# A nanobody interface with a plasmid stabilization system protein

The starting design was a 112-residue nanobody (VHH) that lay across a largely helical face of its target, a plasmid stabilization system protein from the Terrabacteria group. All structures and binding effects described here were computed rather than measured.

Target sequence: MTFQVEITPIAEAQIEQAYRWYRERNPEFADRWFRGLMNTIATLQEKPQRCALAVEHEIFPEEVRQLLYGKAKNVYRVLFAIRDDTVYVLYVRHSSQAPLTLNDVEELRGGI

Starting nanobody: EVQLVESGGGLVQAGGSLRLSCVASGIIVRNNVMAWYRQPPGNERDWVATIFRRFPLYADSVKGRFTVSRDNAKNTLYLQMNSLEPEDTATYYCWDDNQKIWGQGTLVTVSS

Predicted structure:
Amino acid sequence: MTFQVEITPIAEAQIEQAYRWYRERNPEFADRWFRGLMNTIATLQEKPQRCALAVEHEIFPEEVRQLLYGKAKNVYRVLFAIRDDTVYVLYVRHSSQAPLTLNDVEELRGGI
Amino acid sequence: EVQLVESGGGLVQAGGSLRLSCVASGIIVRNNVMAWYRQPPGNERDWVATIFRRFPLYADSVKGRFTVSRDNAKNTLYLQMNSLEPEDTATYYCWDDNQKIWGQGTLVTVSS
Repeated sequence: MTFQVEITPIAEAQIEQAYRWYRERNPEFADRWFRGLMNTIATLQEKPQRCALAVEHEIFPEEVRQLLYGKAKNVYRVLFAIRDDTVYVLYVRHSSQAPLTLNDVEELRGGI
Repeated sequence: EVQLVESGGGLVQAGGSLRLSCVASGIIVRNNVMAWYRQPPGNERDWVATIFRRFPLYADSVKGRFTVSRDNAKNTLYLQMNSLEPEDTATYYCWDDNQKIWGQGTLVTVSS
């Protein structure tokens, strides 16, 4: 079964923030980083259930899984949920960031 | 043969608008990371925008003025350029990051 993959506005903002940070330092690396991230997210079209639950999964009312991208000190956690035939990428966070709390989620969504 | 063909370039006055198209043939691009770059006269090729599915990213210099989009039924990538400035004068190129191919380019000239 092939899933659709959607990236939520919150995840988009997080990806853009990281990309701009890299681009100010090394444009060539930033482009490779973004391409690699998008290709990694695209793999969720197949067997997204292969990914383990996120460490903070219990704060969510649904199963939230994580997919790791990157290596060494540039590892990102792609947090996503599977809803019917669609994968929703909910958050993209650097591995050095603390796991999300309920307050963090409310603050990120409060910009509605 | 795998090919990207840009069109829609031309001469436009400052403050005007223009829409560029990039038609892909020989490949299906709906799940590819696609981008627009531009090369101002006498300068290096600069990143303009990237899109994966419905998620766009923009260079700071064009954010809010340019919109990248795609029509999967037509296998086509678009760049809508509004509020054009003389500094936007360049040859614009379409890029498929998965296939590592460039289009031939389309010239945009913005007169003051």

Residues are numbered sequentially along each chain, without an antibody scheme. In the binder's CDR2, Thr50 rested against target Phe34, and Phe52 against target Met38 and Ala42. Binder Phe55 lay among target Ile7, Glu12, Ile15, Phe34 and Met38, while binder Leu57 met target Glu16, Tyr19 and Phe34. Framework Trp47 covered target Tyr19 and Arg23. Binder Arg54, Asp60, Lys63 and Asp97 formed salt bridges with target Glu6, Arg20, Glu16 and Arg35, respectively.

Each variant was made from, and compared with, the best binder so far, termed the incumbent.

## CDR2 and CDR3 along the target helices

Under the Phe52Tyr and Phe55Ser variant, interaction with the target was predicted to be favoured, and both substitutions were carried forward. Binder Tyr52 left target Ala42, lay along Phe34, Arg35, Met38 and Asn39, and hydrogen-bonded to Asn39, which a phenylalanine side chain cannot do. Binder Ser55 retained only target Met38, while binder Leu57 gained target Ile15. The new polar contact may have outweighed the lost packing, but the substitutions were not tested separately.

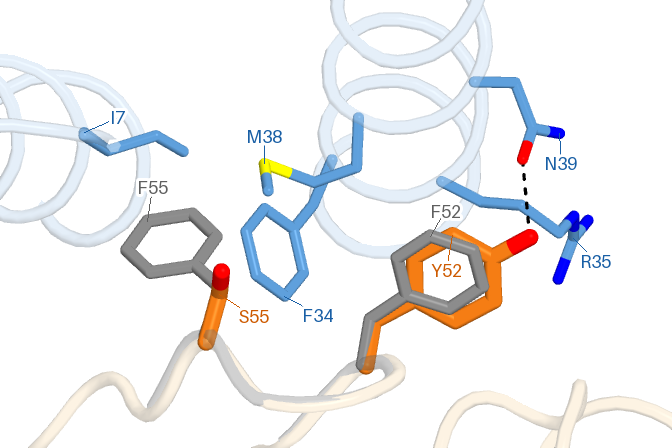
Phe52Tyr and Phe55Ser, with the old binder laid onto the new pose, showing old side chains in gray, new ones in orange and target Ile7, Phe34, Arg35, Met38 and Asn39 in blue. Dashes in these pictures mark polar contacts in a single prediction; the text goes by what most predictions agree on, which may be fewer bonds.

When the binder took on Leu57Trp, the predicted result was a large loss of binding, and the incumbent stood. Leucine had fitted among target Ile15, Glu16, Tyr19 and Phe34. The variant could not be placed reliably, perhaps because the indole was too bulky for this space.

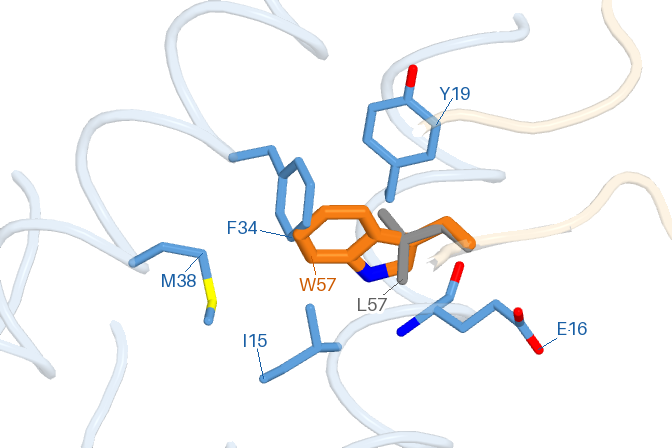
Leu57Trp laid onto the earlier design's pose, near target Ile15, Glu16, Tyr19 and Phe34.

Grafting Asn98Gln onto the incumbent improved its modelled grip, and the substitution was kept. This CDR3 residue exchanged a hydrogen bond to target Arg35 for packing against it. The extra methylene may have suited the long arginine side chain, although the contacts alone did not explain the gain.

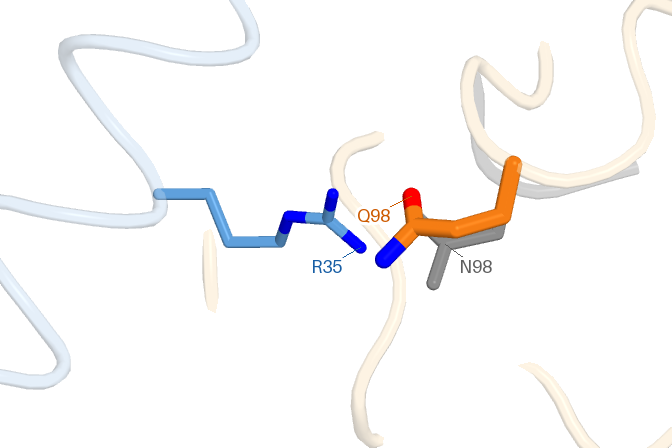
Asn98Gln beside target Arg35.

Under Arg53Lys, the predicted interaction was essentially unaffected, and arginine was retained. Both side chains only grazed target Asn39, so exchanging one long, positively charged residue for another altered little in CDR2.

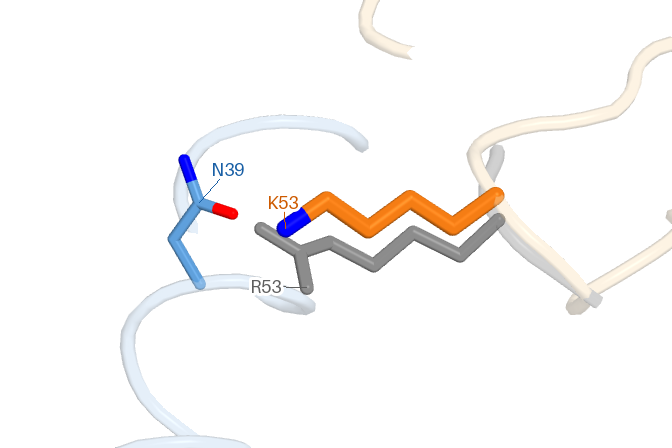
Arg53Lys beside target Asn39.

With Tyr58Gly, the computed result was a large loss of binding, and the variant was discarded. The backbone of binder Tyr58 had hydrogen-bonded to target Glu16 and Arg20, whereas glycine held no persistent contact. The binder shifted: its Tyr52 gained target Ala42, but its Tyr37 and Thr50 lost hydrogen bonds to target Arg23 and Tyr19, and its Trp47 left target Arg20. Glycine's flexibility plausibly unsettled a stretch of backbone that helped position the nanobody.

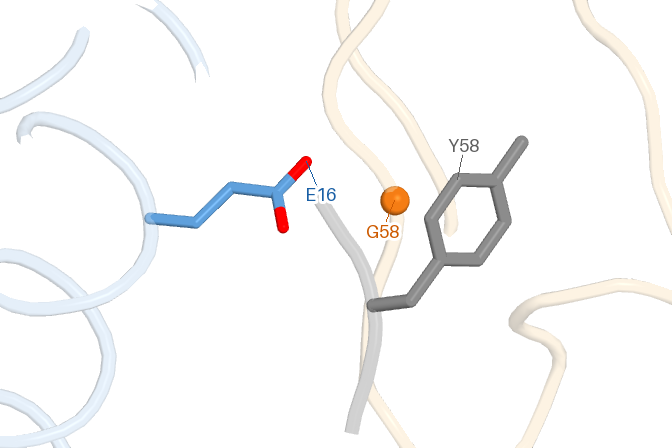
Tyr58Gly beside target Glu16.

Introducing Leu57Phe greatly loosened the predicted grip, so leucine stayed. Its packing against target Glu16, Tyr19 and Phe34 gave way to a complex with no dependable arrangement. Together with the tryptophan result, this suggested that a branched aliphatic side chain fitted better than a rigid ring.

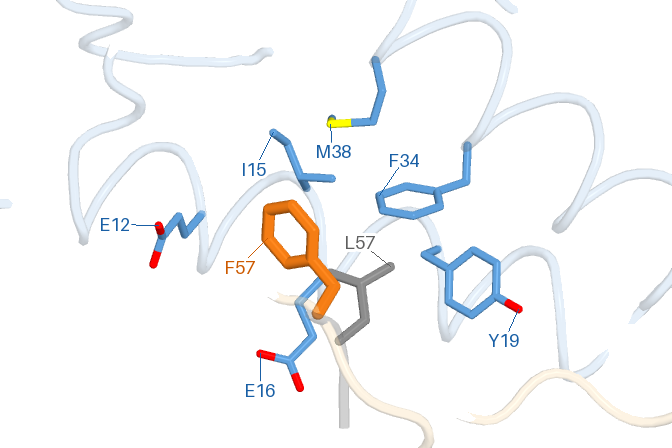
Leu57Phe among target Glu12, Ile15, Glu16, Tyr19, Phe34 and Met38.

## CDR2 with its neighbouring loops

Under Asn32His and Tyr52Phe, interaction was predicted to be strongly disfavoured, and neither was adopted. Binder position 32, in CDR1, made no lasting contact in either form. Binder Phe52 preserved the packing against target Phe34, Arg35, Met38 and Asn39 but lacked the hydrogen bond to Asn39. The missing hydroxyl was a plausible cause, although an indirect effect of the histidine could not be excluded.

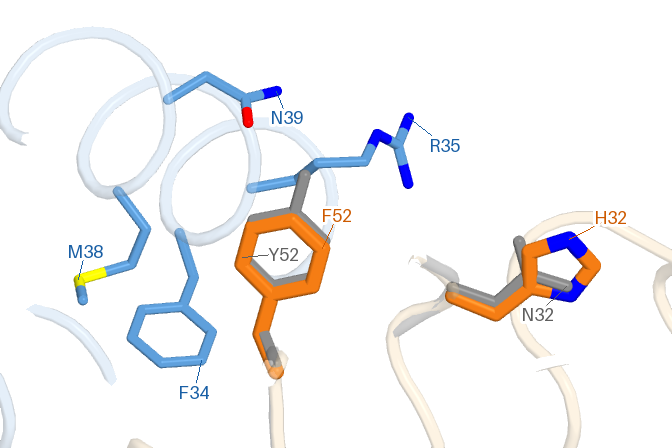
Tyr52Phe and Asn32His, with target Phe34, Arg35, Met38 and Asn39.

When the binder took on Asn32His, Tyr52Phe and Pro56Thr, the expected result was a loss of binding, and the incumbent remained. The nanobody sat differently, with its Phe52 against target Val5, Ile7, Met38 and Ala42 and no longer bonded to Asn39. Binder Pro56 had brushed target Glu16, and threonine merely brushed target Phe34. The alternative hydrophobic patch may have offered partial compensation.

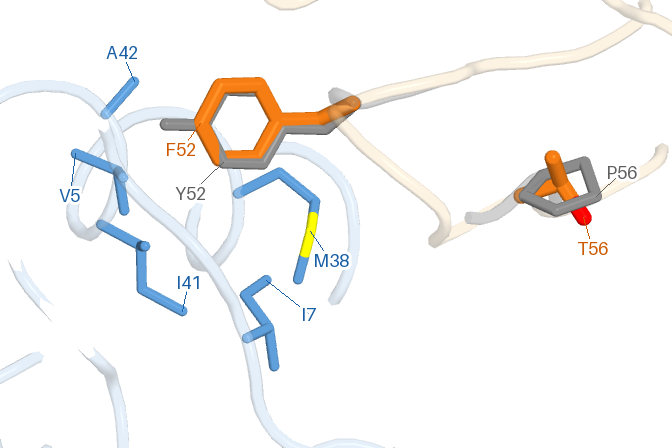
Tyr52Phe and Pro56Thr, with the old binder laid onto the new pose, near target Val5, Ile7, Met38, Ile41 and Ala42.

Grafting Tyr58Leu and Asp97Gly onto the incumbent loosened its modelled grip, and both were dropped. Binder Leu58 kept the backbone hydrogen bond to target Arg20 but not that to Glu16, and binder Lys63 lost its packing on target Glu16. In CDR3, glycine removed a like-charge encounter with target Asp31, along with most of the packing there. Neither that relief nor a new salt bridge from binder Lys100 to target Glu28 appeared to offset the losses.

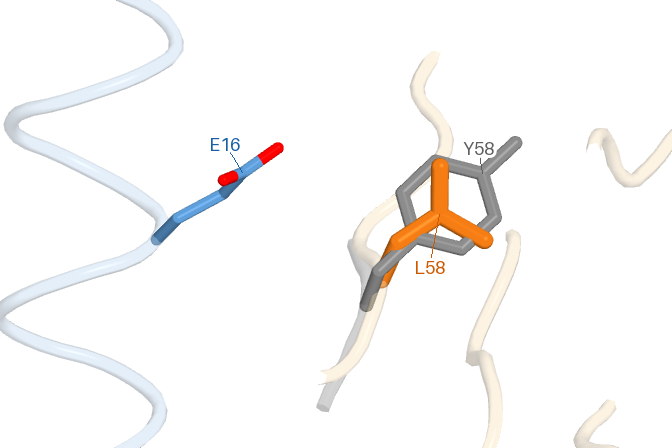
Tyr58Leu beside target Glu16.

Under Val33Gln, Ser55Met and Gln98Trp, interaction was predicted to be favoured, and all three entered the incumbent. In CDR1, valine had rested against target Asp31 and Arg35, whereas glutamine hydrogen-bonded to the Asp31 backbone and to Arg35. Binder Met55 reached beyond target Met38 to Ile7, Glu12 and Phe34, returning a nonpolar side chain to a largely hydrophobic patch. Binder Trp98 maintained packing on target Arg35, and binder Arg53 gained target Met38. The benefit could not be assigned to any one substitution from this variant.

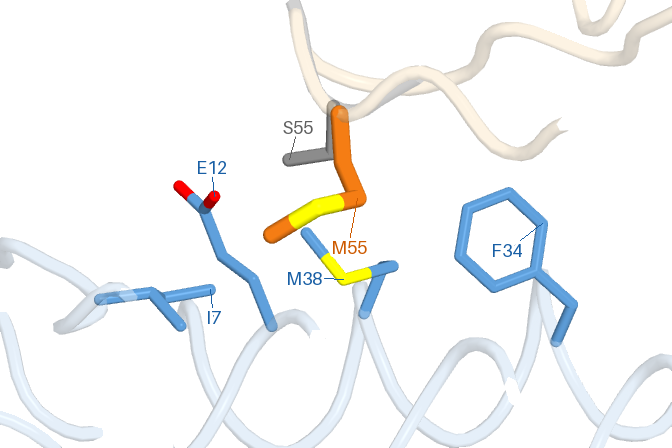
Ser55Met among target Ile7, Glu12, Phe34 and Met38.

## The surface around target Phe34

When the binder acquired Met55Ser, Leu57Phe and Trp98Gln, the predicted result was a severe loss of binding, and none was retained. Binder Met55 and Leu57 had both touched target Phe34, while binder Trp98 had leaned on target Arg35. No reliable complex emerged, leaving the individual effects unresolved, although Leu57Phe alone had already been poorly tolerated.

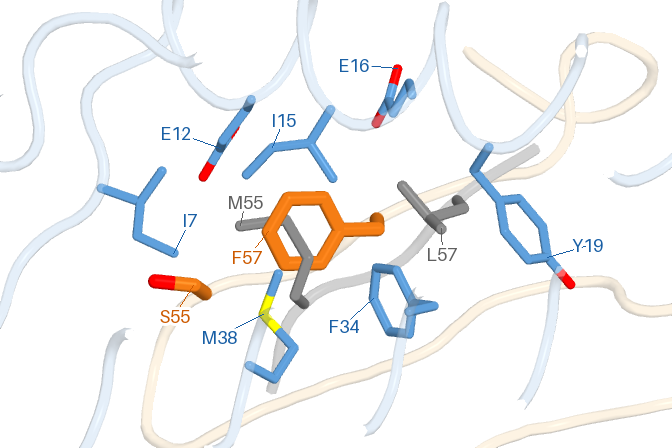
Leu57Phe and Met55Ser near target Ile7, Glu16, Tyr19, Phe34 and Met38.

Grafting Met55Ser, Pro56Thr and Leu57Phe onto the incumbent sharply weakened its computed grip, and the variant was set aside. Its placement was again uncertain. Because binder Pro56 had scarcely reached target Glu16, disturbed packing at the flanking positions seemed the simpler explanation, though removing proline could also have relaxed the loop.

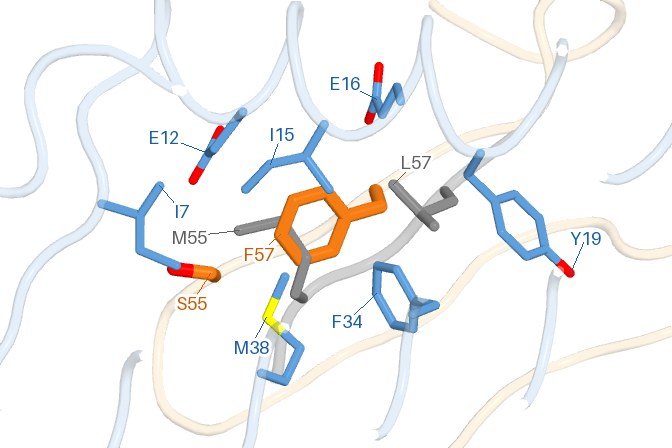
Leu57Phe and Met55Ser, with target Ile7, Glu12, Ile15, Tyr19 and Phe34.

Under Tyr52Phe and Met55Ser, the modelled interaction was strongly disfavoured, and the incumbent was unchanged. The ring at binder position 52 kept its neighbours but lost the hydrogen bond to target Asn39, while serine touched only target Met38. Binder Gln33 also lost its hydrogen bond to target Arg35, and binder Arg53 its packing on target Met38, suggesting that the disturbance spread beyond the substituted sites.

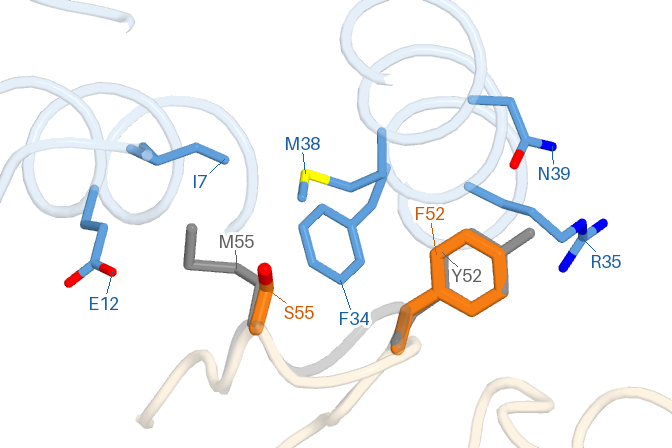
Tyr52Phe and Met55Ser near target Ile7, Glu12, Phe34, Arg35, Met38 and Asn39.

With Tyr52Phe and Leu57Phe, the expected result was a large loss of binding, and both were rejected. The pair removed the hydroxyl near target Asn39 and introduced a ring where leucine had met target Glu16, Tyr19 and Phe34. The binding geometry was too uncertain to reveal new contacts.

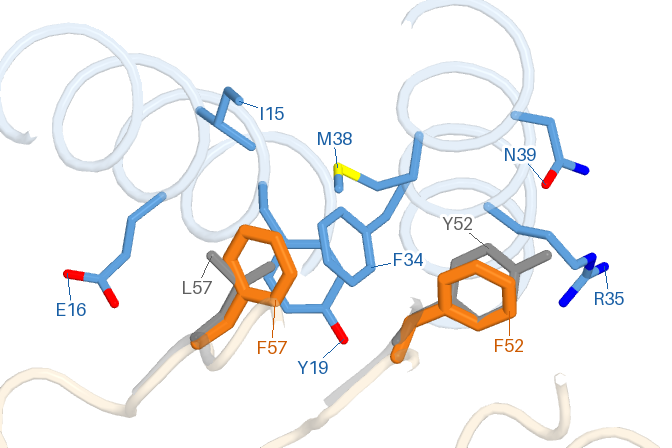
Tyr52Phe and Leu57Phe laid onto the earlier design's pose, near target Glu16, Tyr19, Phe34 and Asn39.

Grafting Leu57Phe alone onto this incumbent greatly loosened its predicted grip, and leucine was again kept. No well-defined complex replaced the packing on target Glu16, Tyr19 and Phe34. The binder's acquisition of Gln33, Met55 and Trp98 had evidently not made the ring acceptable.

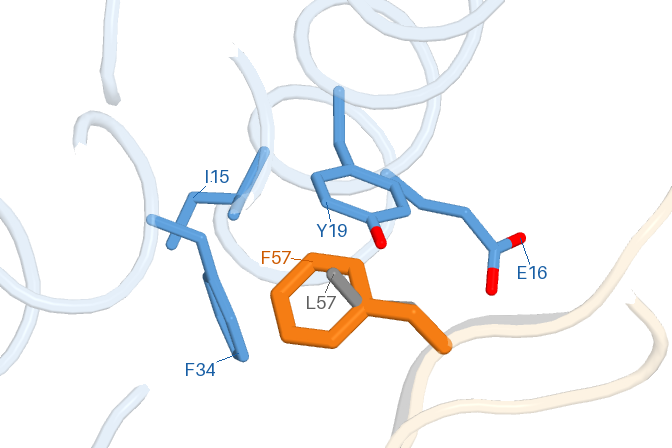
Leu57Phe laid onto the earlier design's pose, among target Ile15, Glu16, Tyr19 and Phe34.

Under Gln33Val and Leu57Phe, interaction was predicted to be disfavoured, and the incumbent stood. Valine replaced the hydrogen bonds to target Asp31 and Arg35 with simple packing. Here binder Phe57 did settle against target Ile15, Glu16, Tyr19 and Phe34. However, binder Tyr58 lost its backbone bond to target Glu16, and binder Asp60 and Lys63 lost packing on target Arg20 and Glu16. The ring could therefore be accommodated, but possibly at its neighbours' expense.

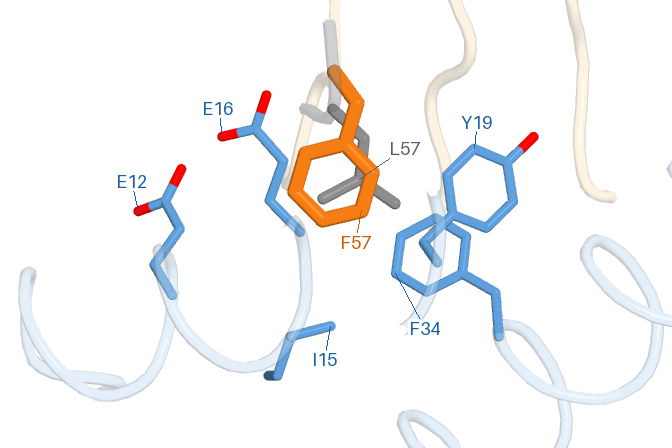
Leu57Phe among target Glu12, Ile15, Glu16, Tyr19 and Phe34.

## The surface around target Met38

When the binder took on Arg53Met, the computed result was a large loss of binding, so arginine remained. In this incumbent it lay against target Met38 and hydrogen-bonded to Asn39, whereas the variant could not be positioned with confidence. Since lysine had been tolerated in an earlier background, positive charge or hydrogen-bond donation may have mattered more than length.

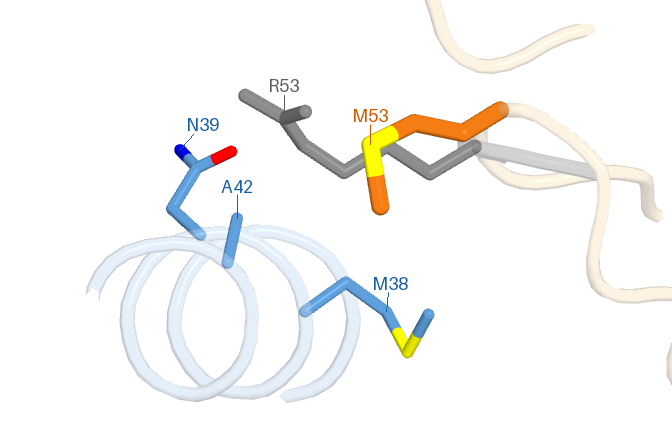
Arg53Met laid onto the earlier design's pose, near target Met38, Asn39 and Ala42.

Introducing Tyr52Phe, Met55Ser and Trp98Gln severely weakened the modelled grip, and none was carried forward. These substitutions trimmed side chains that had engaged target Asn39, the patch around Ile7 and Met38, and Arg35, respectively. No trustworthy arrangement was obtained, and their contributions could not be separated.

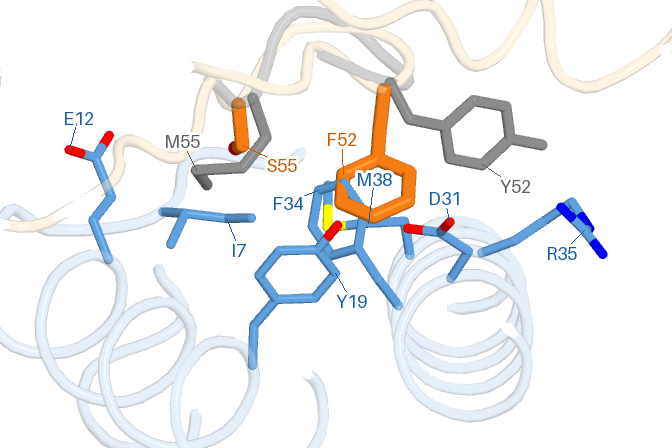
Tyr52Phe and Met55Ser laid onto the earlier design's pose, near target Ile7, Glu12, Phe34, Arg35 and Met38.

Under Met55Ser alone, interaction was predicted to be strongly disfavoured, and methionine was retained. It had spanned target Ile7, Glu12, Phe34 and Met38, and without it the binder had no reliable placement. This isolated the importance of Met55 in the incumbent. Serine had nevertheless served in earlier incumbents, so the requirement apparently depended on the residues at binder positions 33 and 98.

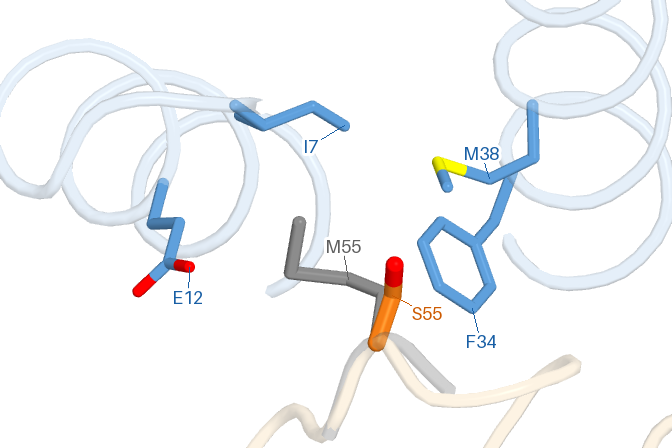
Met55Ser laid onto the earlier design's pose, among target Ile7, Glu12, Phe34 and Met38.

## The interface as a whole

The best design carried Val33Gln, Phe52Tyr, Phe55Met and Asn98Trp relative to the start. It was predicted to bind far better than the starting nanobody, and its interface was modelled with confidence.

Final nanobody: EVQLVESGGGLVQAGGSLRLSCVASGIIVRNNQMAWYRQPPGNERDWVATIYRRMPLYADSVKGRFTVSRDNAKNTLYLQMNSLEPEDTATYYCWDDWQKIWGQGTLVTVSS

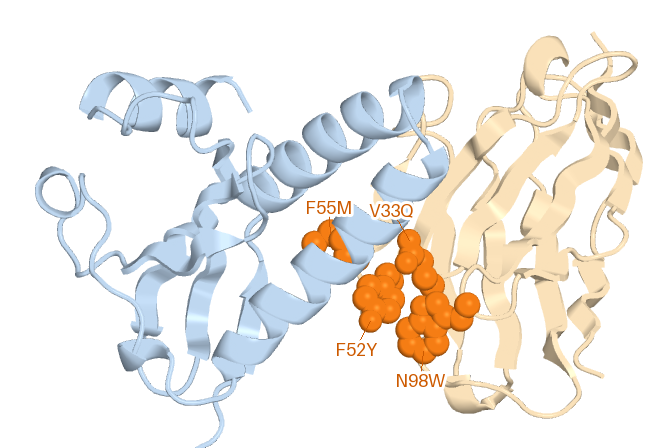
The final complex, with the target in pale blue, the binder in pale orange and side chains that differ from the start as orange spheres.

The predictions favoured a binder whose CDR2 covered target Phe34 and Met38 while engaging the polar residues around them. This meant tyrosine at binder position 52 to combine packing with a hydrogen bond to target Asn39, a long basic residue at 53, flexible nonpolar methionine at 55 and leucine at 57. Binder Gln33 and Trp98 joined Asp97 around target Arg35, although neither substitution was assessed alone. On the target's Glu16 to Arg23 stretch, the favoured arrangement used hydrogen bonds from binder Tyr37, Thr50 and the Tyr58 backbone, packing from Trp47, and salt bridges from Asp60 and Lys63.

The predictions argued against aromatic rings at binder position 57, glycine at 58, methionine at 53, and serine at 55 once Gln33 and Trp98 were present. They also favoured keeping the Tyr52 hydroxyl, since every variant that removed it fared worse, although always alongside other substitutions.